Mutating a minibinder against a YgiT-type zinc finger protein

The target is a bacterial YgiT-type zinc finger domain-containing protein.

Target sequence: MKHEKCEYCDGVVEQAVRRVPFRYKKETIYVDNVPVRVCRRCGEIYYEAEVYKKLEKIAANRTQIKSKVTFPLADYRMADTQ

Starting binder: GESNRLNVRLRRDGGFWEIDKVTGNAAPPKDLRVPANEDTVDIDAIEAAVRAAYPKFEIIEDYVAKPQHKAESAFALPQTLLFTLRRR

Structure prediction before any mutation:
């Protein structure tokens, strides 16, 4: 039986495809195009176990990942230089 | 109500995965504690423990759920596992 109700709130859980951060062995990667279920109210994400196991295999072979995401890094101390 | 099914939820609290909810009446609830791995969920080990606790059942669905505090760590390990069991 598939889960259609959130385990944490009154929300409905719906199928989606998302970019997710995935933690494995104290390191994190992003994985794009992951099939998930997500609660529209609280954002709880559900992975089928086979999807999760595939994410683990991807993360275990992270040296083969060519694409990267980047984010600007700010320093809180710079805001008050005036 | 399916008389041949159970829904079993495990949650991670501290160093162990534990059954914290069972729905359905196909079997009595069981106590189960599986040491948690700080590096990964280790789904295969947990599935083996669930099978050992319910040897007359098969796992027909399982899900990994991640807690969602929007201000909190999107990078935390999942803390909830959901199993649907069906009597063999």
């Amino acid at each position: 039986m598939k889960h259609e109700k959130c385990e944490y709130c009154d929300g409905v859980v719906e199928q989606a495809v998302r970019r997710v951060p995935f933690r494995y062995k104290k390191e994190t990667i992003y994985v794009d195009n992951v099939p998930v279920r997500v609660c529209r109210r609280c954002g709880e994400i559900y992975y089928e176990a086979e999807v999760y196991k595939k994410l683990e295999k991807i993360a275990a072979n992270r040296t083969q990942i060519k694409s990267k995401v980047t984010f600007p890094l700010a320093d809180y101390r710079m805001a008050d230089t005036q | 109500g399916e008389s041949n099914r159970l829904n079993v939820r495990l949650r991670r609290d501290g160093g162990f995965w534990e059954i914290d909810k069972v729905t359905g009446n196909a079997a009595p609830p069981k106590d189960l504690r599986v040491p948690a791995n700080e590096d990964t969920v280790d789904i295969d080990a947990i599935e083996a423990a669930v099978r050992a606790a319910y040897p007359k059942f098969e796992i027909i669905e399982d899900y990994v759920a991640k807690p969602q505090h929007k201000a909190e760590s999107a990078f935390a390990l999942p803390q909830t596992l959901l199993f649907t069991l069906r009597r063999r």

Nothing was measured in a lab; every structure and outcome here is a computed prediction.

Trial 1 combined K21I, E38L and K66D, and predicted binding was worse. Binder loop residue 38 lost its salt bridge to target K26, which leucine cannot form. On the binder's third strand, D66 kept the backbone hydrogen bond to target I45 and added contacts with target E44 and Y47. Position 21 had no steady contact either way. No single mutation could be blamed.

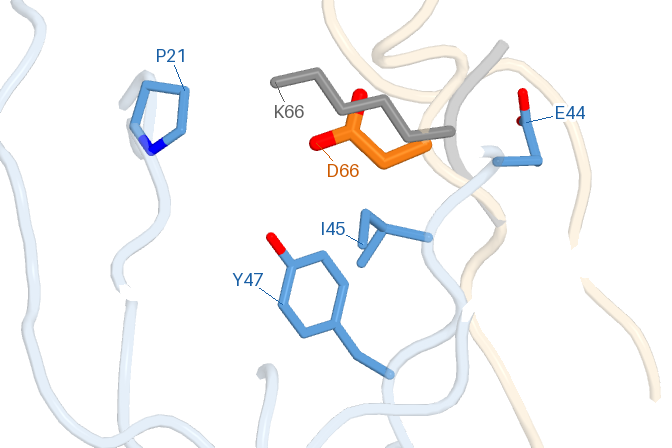
K66D near target P21, E44, I45 and Y47, with the old side chain gray, the new one orange and target residues blue. Here and below, any dashes link polar atoms that lie close in one sampled model; the discussion ignores those that don't recur across predictions.

For D39L with F75Y, in trial 2, the model expected binding to hold. Binder loop residue 39 kept its backbone hydrogen bond to target K25 and also leaned on target K26. In the binder's second helix, Y75 still sat against target P21 and T28, and its hydroxyl allowed a hydrogen bond to target Y30. The starting binder remained the working design.

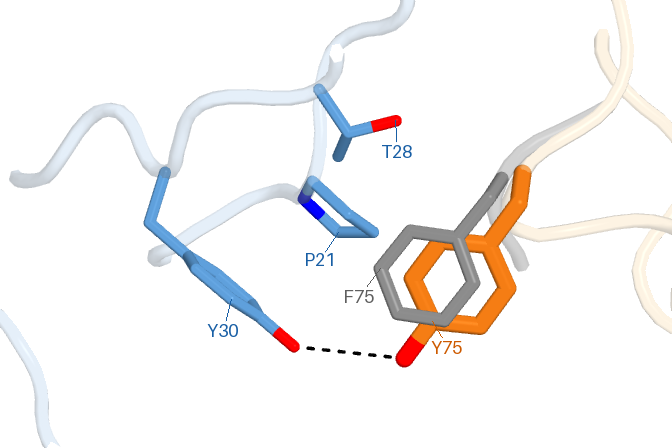
F75Y beside target P21, T28 and Y30.

In trial 3, D31T and E38P likely left complex formation unaffected. Binder loop residue 31 had no steady contact before or after, while P38 gave up the salt bridge to target K26. That bridge therefore looked dispensable, and an unconvincing sole explanation for trial 1.

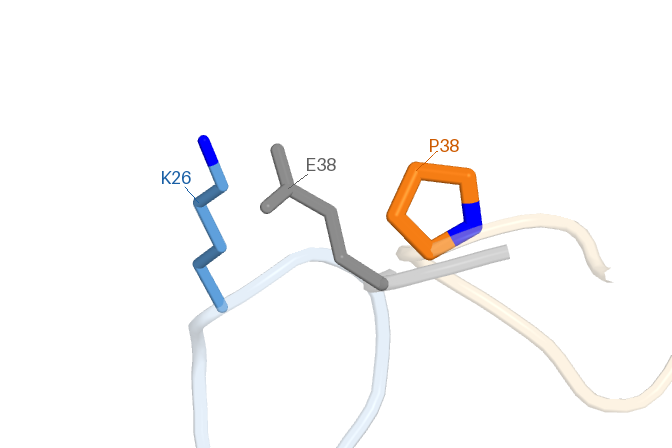
E38P beside target K26.

The A65I, A74L variant of trial 4 was predicted to bind about as tightly as the working design. On the third strand, binder I65 reached target E7 as well as Y46. In the second helix, binder L74 settled against target P21, which alanine had only grazed. The extra bulk fitted without evident benefit.

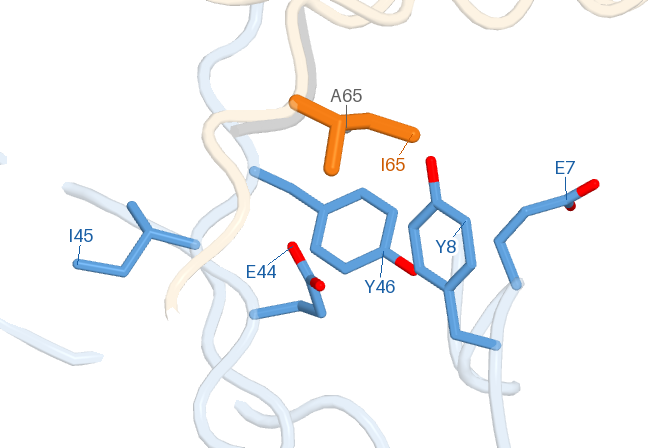
A65I with target E7, Y8, E44, I45 and Y46.

With E61M, V64F and P78W, in trial 5, the predicted grip was worse. On the third strand, binder E61 had contacted target M1, and binder V64 had paired with the backbone of target Y47. Both V64 and binder loop residue P78 had rested against target Y52. Two large aromatics may have crowded that tyrosine, but the model could not place this variant reliably, so that is a guess.

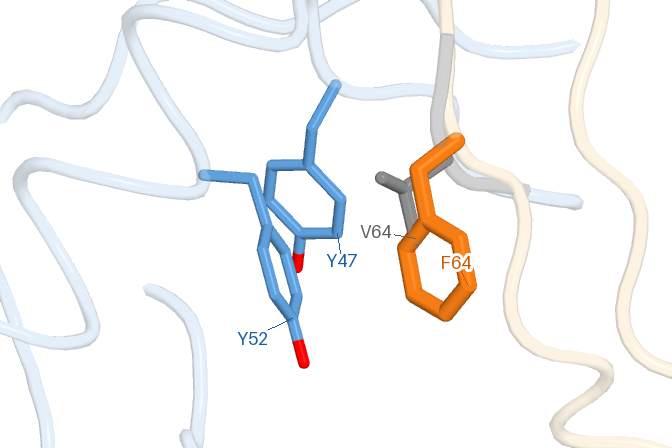
V64F with target Y47 and Y52.

When E61Q and F75Y were made in trial 6, the binder was predicted to bind equally well. Binder Q61 let go of target M1. Binder Y75 again hydrogen-bonded to target Y30 and touched T28, though no longer P21. Twice now, that added hydrogen bond had come without a net gain.

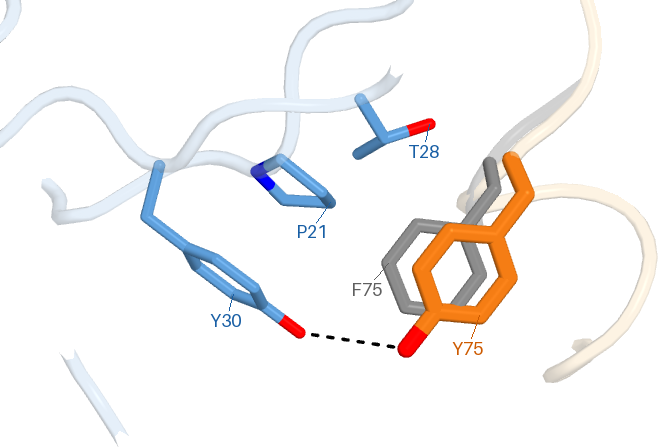
F75Y near target P21, T28 and Y30.

For D39E and E61S, in trial 7, the model expected no real change in binding. Binder E39 held target K25 as aspartate had, through a backbone bond that needs no particular side chain. Binder S61 lost contact with target M1, again suggesting that glutamate was not needed there.

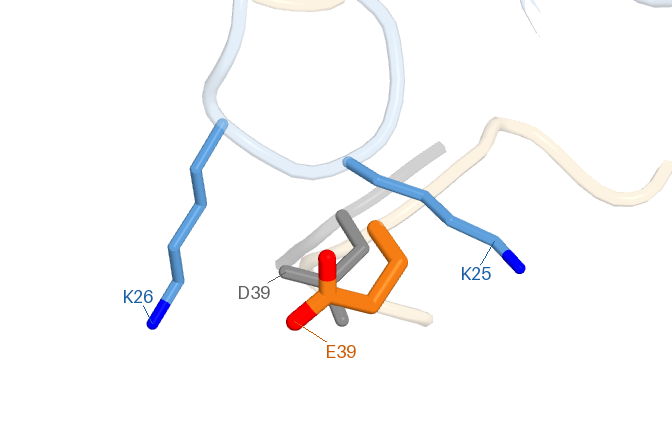
D39E beside target K25 and K26.

Trial 8's Y63R and F75M likely disfavored complex formation. Binder Y63, on the third strand, had lain against target H3, R37, Y47 and E48. Arginine kept only E48 and gained a salt bridge to target E4, while bringing positive charge close to target R37. Binder M75 traded packing against target P21 and T28 for a backbone hydrogen bond to R23. Losing either ring could have hurt.

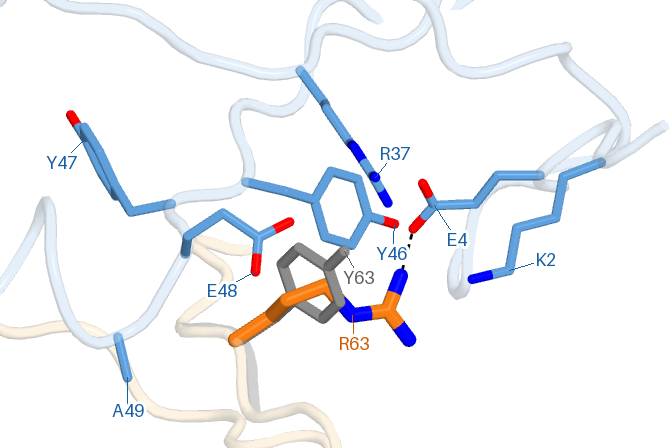
Y63R among target K2, E4, R37, Y46, Y47, E48 and A49.

The R5K, R11M variant of trial 9 was computed to bind about as tightly as the working design, still the starting sequence. On the binder's first strand, R5 had only brushed target M1, and R11 had rested on target Y8. Neither replacement made a steady contact, so both positions seemed peripheral.

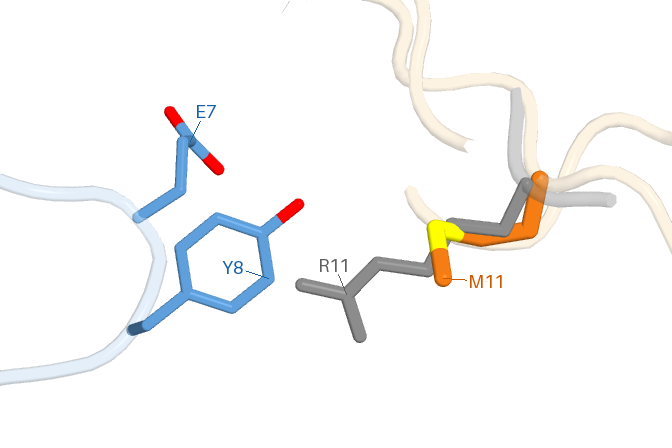
R11M near target E7 and Y8.

With I43V, D62A and S73A, in trial 10, the modelled binder gripped better and became the working design. Binder V43, in the first helix, still nestled against target Y52 and K53. Binder A62, on the third strand, kept the backbone hydrogen bond to target A49 but not the packing, and position 73 had no steady contact. Elsewhere, binder Y63 picked up target Y46 and binder H69 reached target Y8, while two hydrogen bonds disappeared. The credit could not be divided among the three mutations.

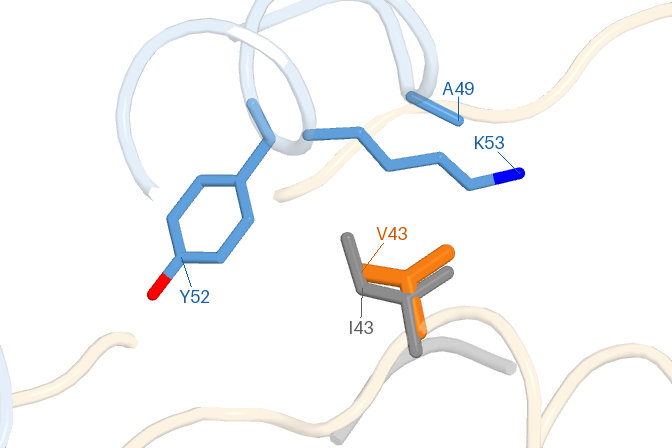
I43V with target A49, Y52 and K53.

When K66Q was made alone in trial 11, the binder was predicted to bind better, and the mutation was carried forward. Binder K66 had paired with the backbone of target I45, rested on Y47 and hydrogen-bonded to the backbone of P21. Glutamine dropped the P21 bond, kept the rest and also lay against I45. A neutral, polar side chain may suit this spot better than a charged one.

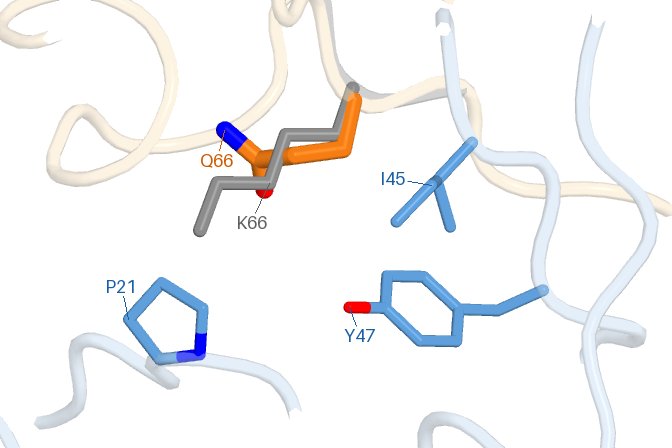
K66Q with target P21, I45 and Y47.

For A62L, in trial 12, the model expected binding to stay level. Binder L62 kept the backbone bond to target A49 and added packing there, while neighboring binder E61 lost its hydrogen bonds to target M1 and K2. The working design kept alanine.

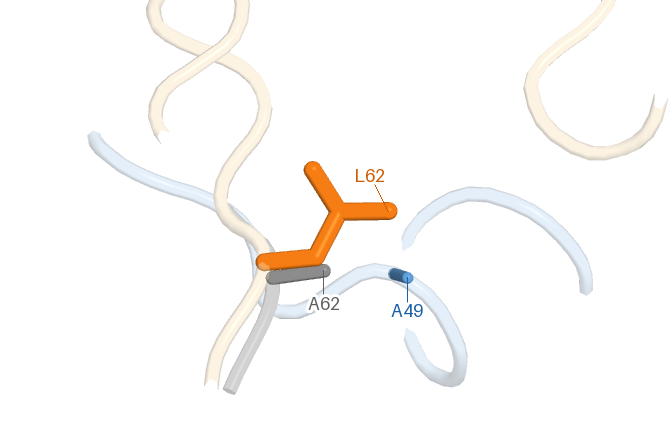
A62L beside target A49.

In trial 13, Q66L likely disfavored complex formation by a wide margin. Binder L66 retained the backbone bond to target I45 and the contact with Y47, but stopped packing against I45. Binder Y63 also lost target Y46, and binder E61 lost its hydrogen bonds to target M1 and K2. Glutamine's advantage thus seemed to involve more than being uncharged, perhaps its polar tip or unbranched reach.

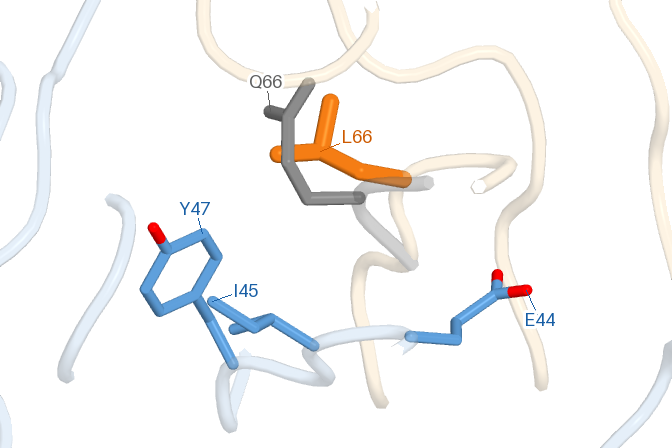
Q66L with target E44, I45 and Y47.

The A65G variant of trial 14 was predicted to bind about as tightly as the working design. Without its methyl group, binder residue 65 only skimmed target E44, I45 and Y46, while binder T40 and V41 gained hydrogen bonds to target Y52. With isoleucine also tolerated earlier, size seemed to matter little here.

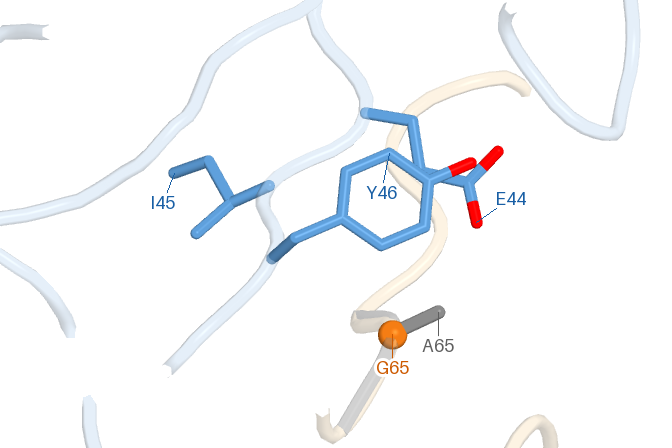
A65G near target E44, I45 and Y46.

With A62P, in trial 15, the predicted grip was far worse. Binder P62 still showed a backbone hydrogen bond to target A49 and also packed against it, so the contacts did not explain the drop. Proline lacks an amide hydrogen and restricts the backbone, so it plausibly strained a strand that had accepted aspartate, alanine and leucine.

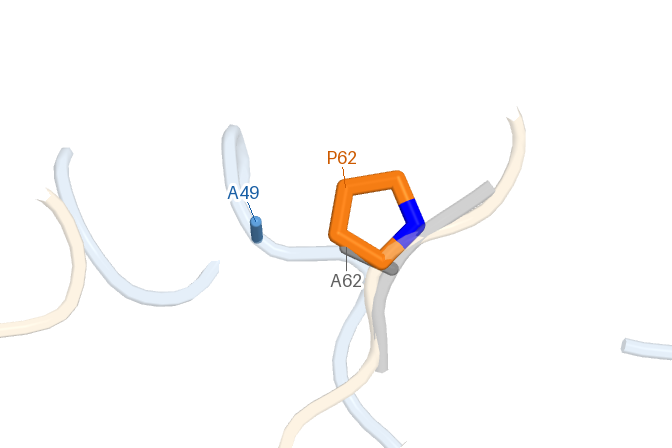
A62P beside target A49.

When A74G, F75S and L82N were made in trial 16, the binder was predicted to bind much worse. Binder G74 grazed target P21 as alanine had, but binder S75 lost the ring's packing against target P21 and T28. On the fourth strand, binder N82 exchanged packing against target E7 and Y46 for a hydrogen bond to E7. Removing two hydrophobic contacts was a plausible cause, though glycine may also have loosened the helix.

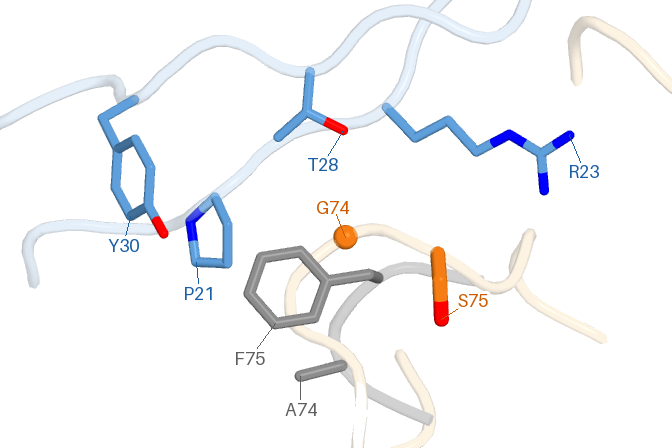
F75S and A74G with target P21, R23, T28 and Y30.

For D39E and E61S, tried again in trial 17, the model expected binding to rise, and both joined the working design. Binder E39 kept its hold on target K25 and now touched K26 too. Binder S61 stayed against target M1 but gave up glutamate's hydrogen bonds to M1 and K2, while binder Y63 gained contact with K2. The same pair had been neutral in trial 7, so its value apparently depended on the mutations adopted since.

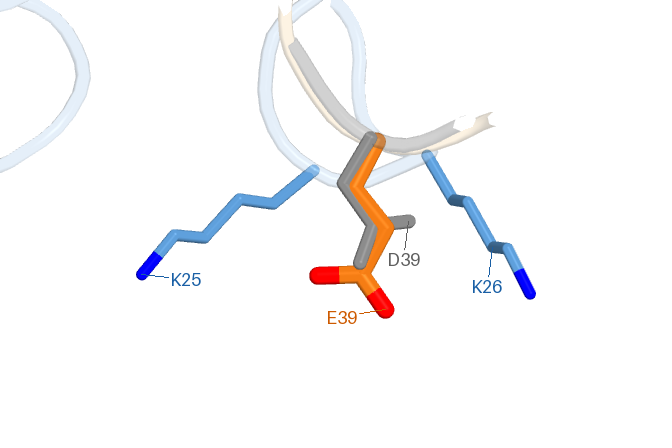
D39E near target K25 and K26.

In trial 18, L82E likely disfavored complex formation strongly. Binder L82 had fitted against target H3, E7 and Y46. Glutamate kept only E7, placing two negative charges together. Repulsion and lost hydrophobic packing probably both contributed, and the packing loss echoed the asparagine in trial 16.

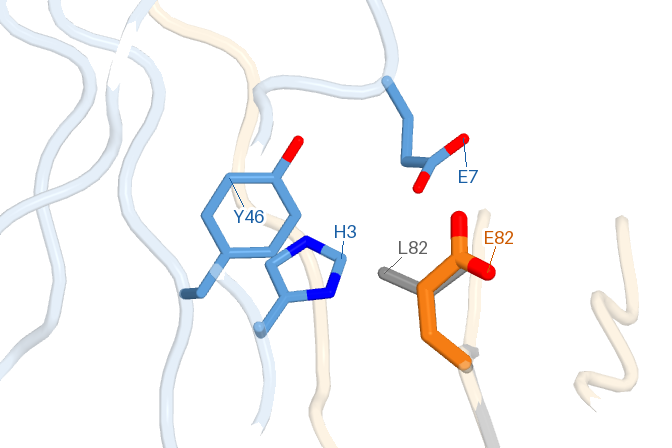
L82E with target H3, E7 and Y46.

The D44Q, A62L, P67E variant of trial 19 was predicted to bind far less tightly than the working design. In the first helix, binder Q44 lost the salt bridge to target K53, and binder V43 also slipped off that lysine. Binder L62 behaved as before at target A49. Binder loop residue 67, which as proline had just brushed target E44, now hydrogen-bonded to target Y8. Since A62L had been neutral on an earlier design, the lost bridge or a floppier loop seemed likelier causes, though neither was isolated.

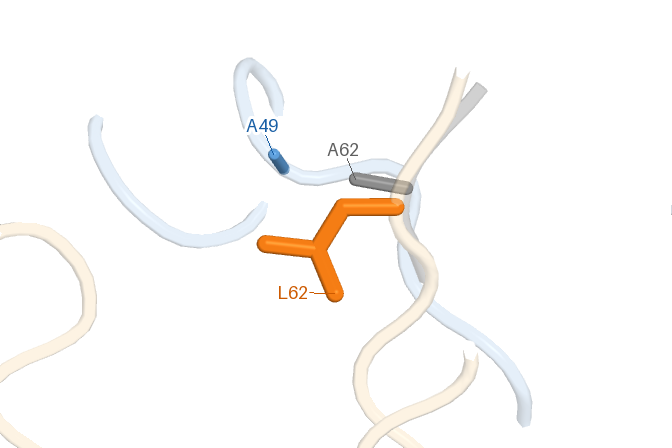
A62L near target A49.

The best design was the one from trial 17, carrying D39E, I43V, E61S, D62A, K66Q and S73A. It was predicted to bind far better than the start, with a confidently modelled interface.

Final binder: GESNRLNVRLRRDGGFWEIDKVTGNAAPPKDLRVPANEETVDVDAIEAAVRAAYPKFEIISAYVAQPQHKAEAAFALPQTLLFTLRRR

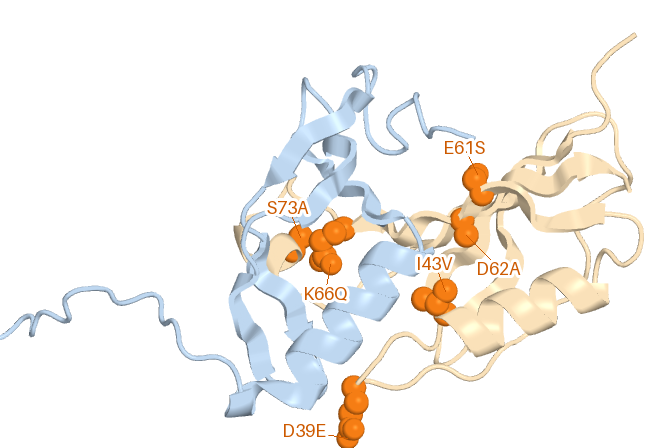
The final complex, with the target pale blue, the binder pale orange and side chains that differ from the start as orange spheres.

For this target, the predictions favor a binder strand whose residues 62, 64 and 66 pair through the backbone with target A49, Y47 and I45. Along it, they favor glutamine at 66, tyrosine at 63 and a non-proline residue such as alanine at 62, while 65 is forgiving. Around it, they favor leucine at binder 82 against target H3, E7 and Y46, an aromatic ring at binder 75 by target P21 and T28, and compact binder residues V41, V43, V64 and P78 around target Y52.

The best model also keeps salt bridges from binder D44 and E47 to target K53 and from binder R9 to target E7, and pairs binder E39 with the backbone of target K25. Support for the choices at 44, 63, 64, 75 and 78 comes only from combined mutations, and binder 9, 41 and 47 were never varied. The clearest things to avoid, by these predictions, are proline at binder 62, leucine at 66 and negative charge at 82.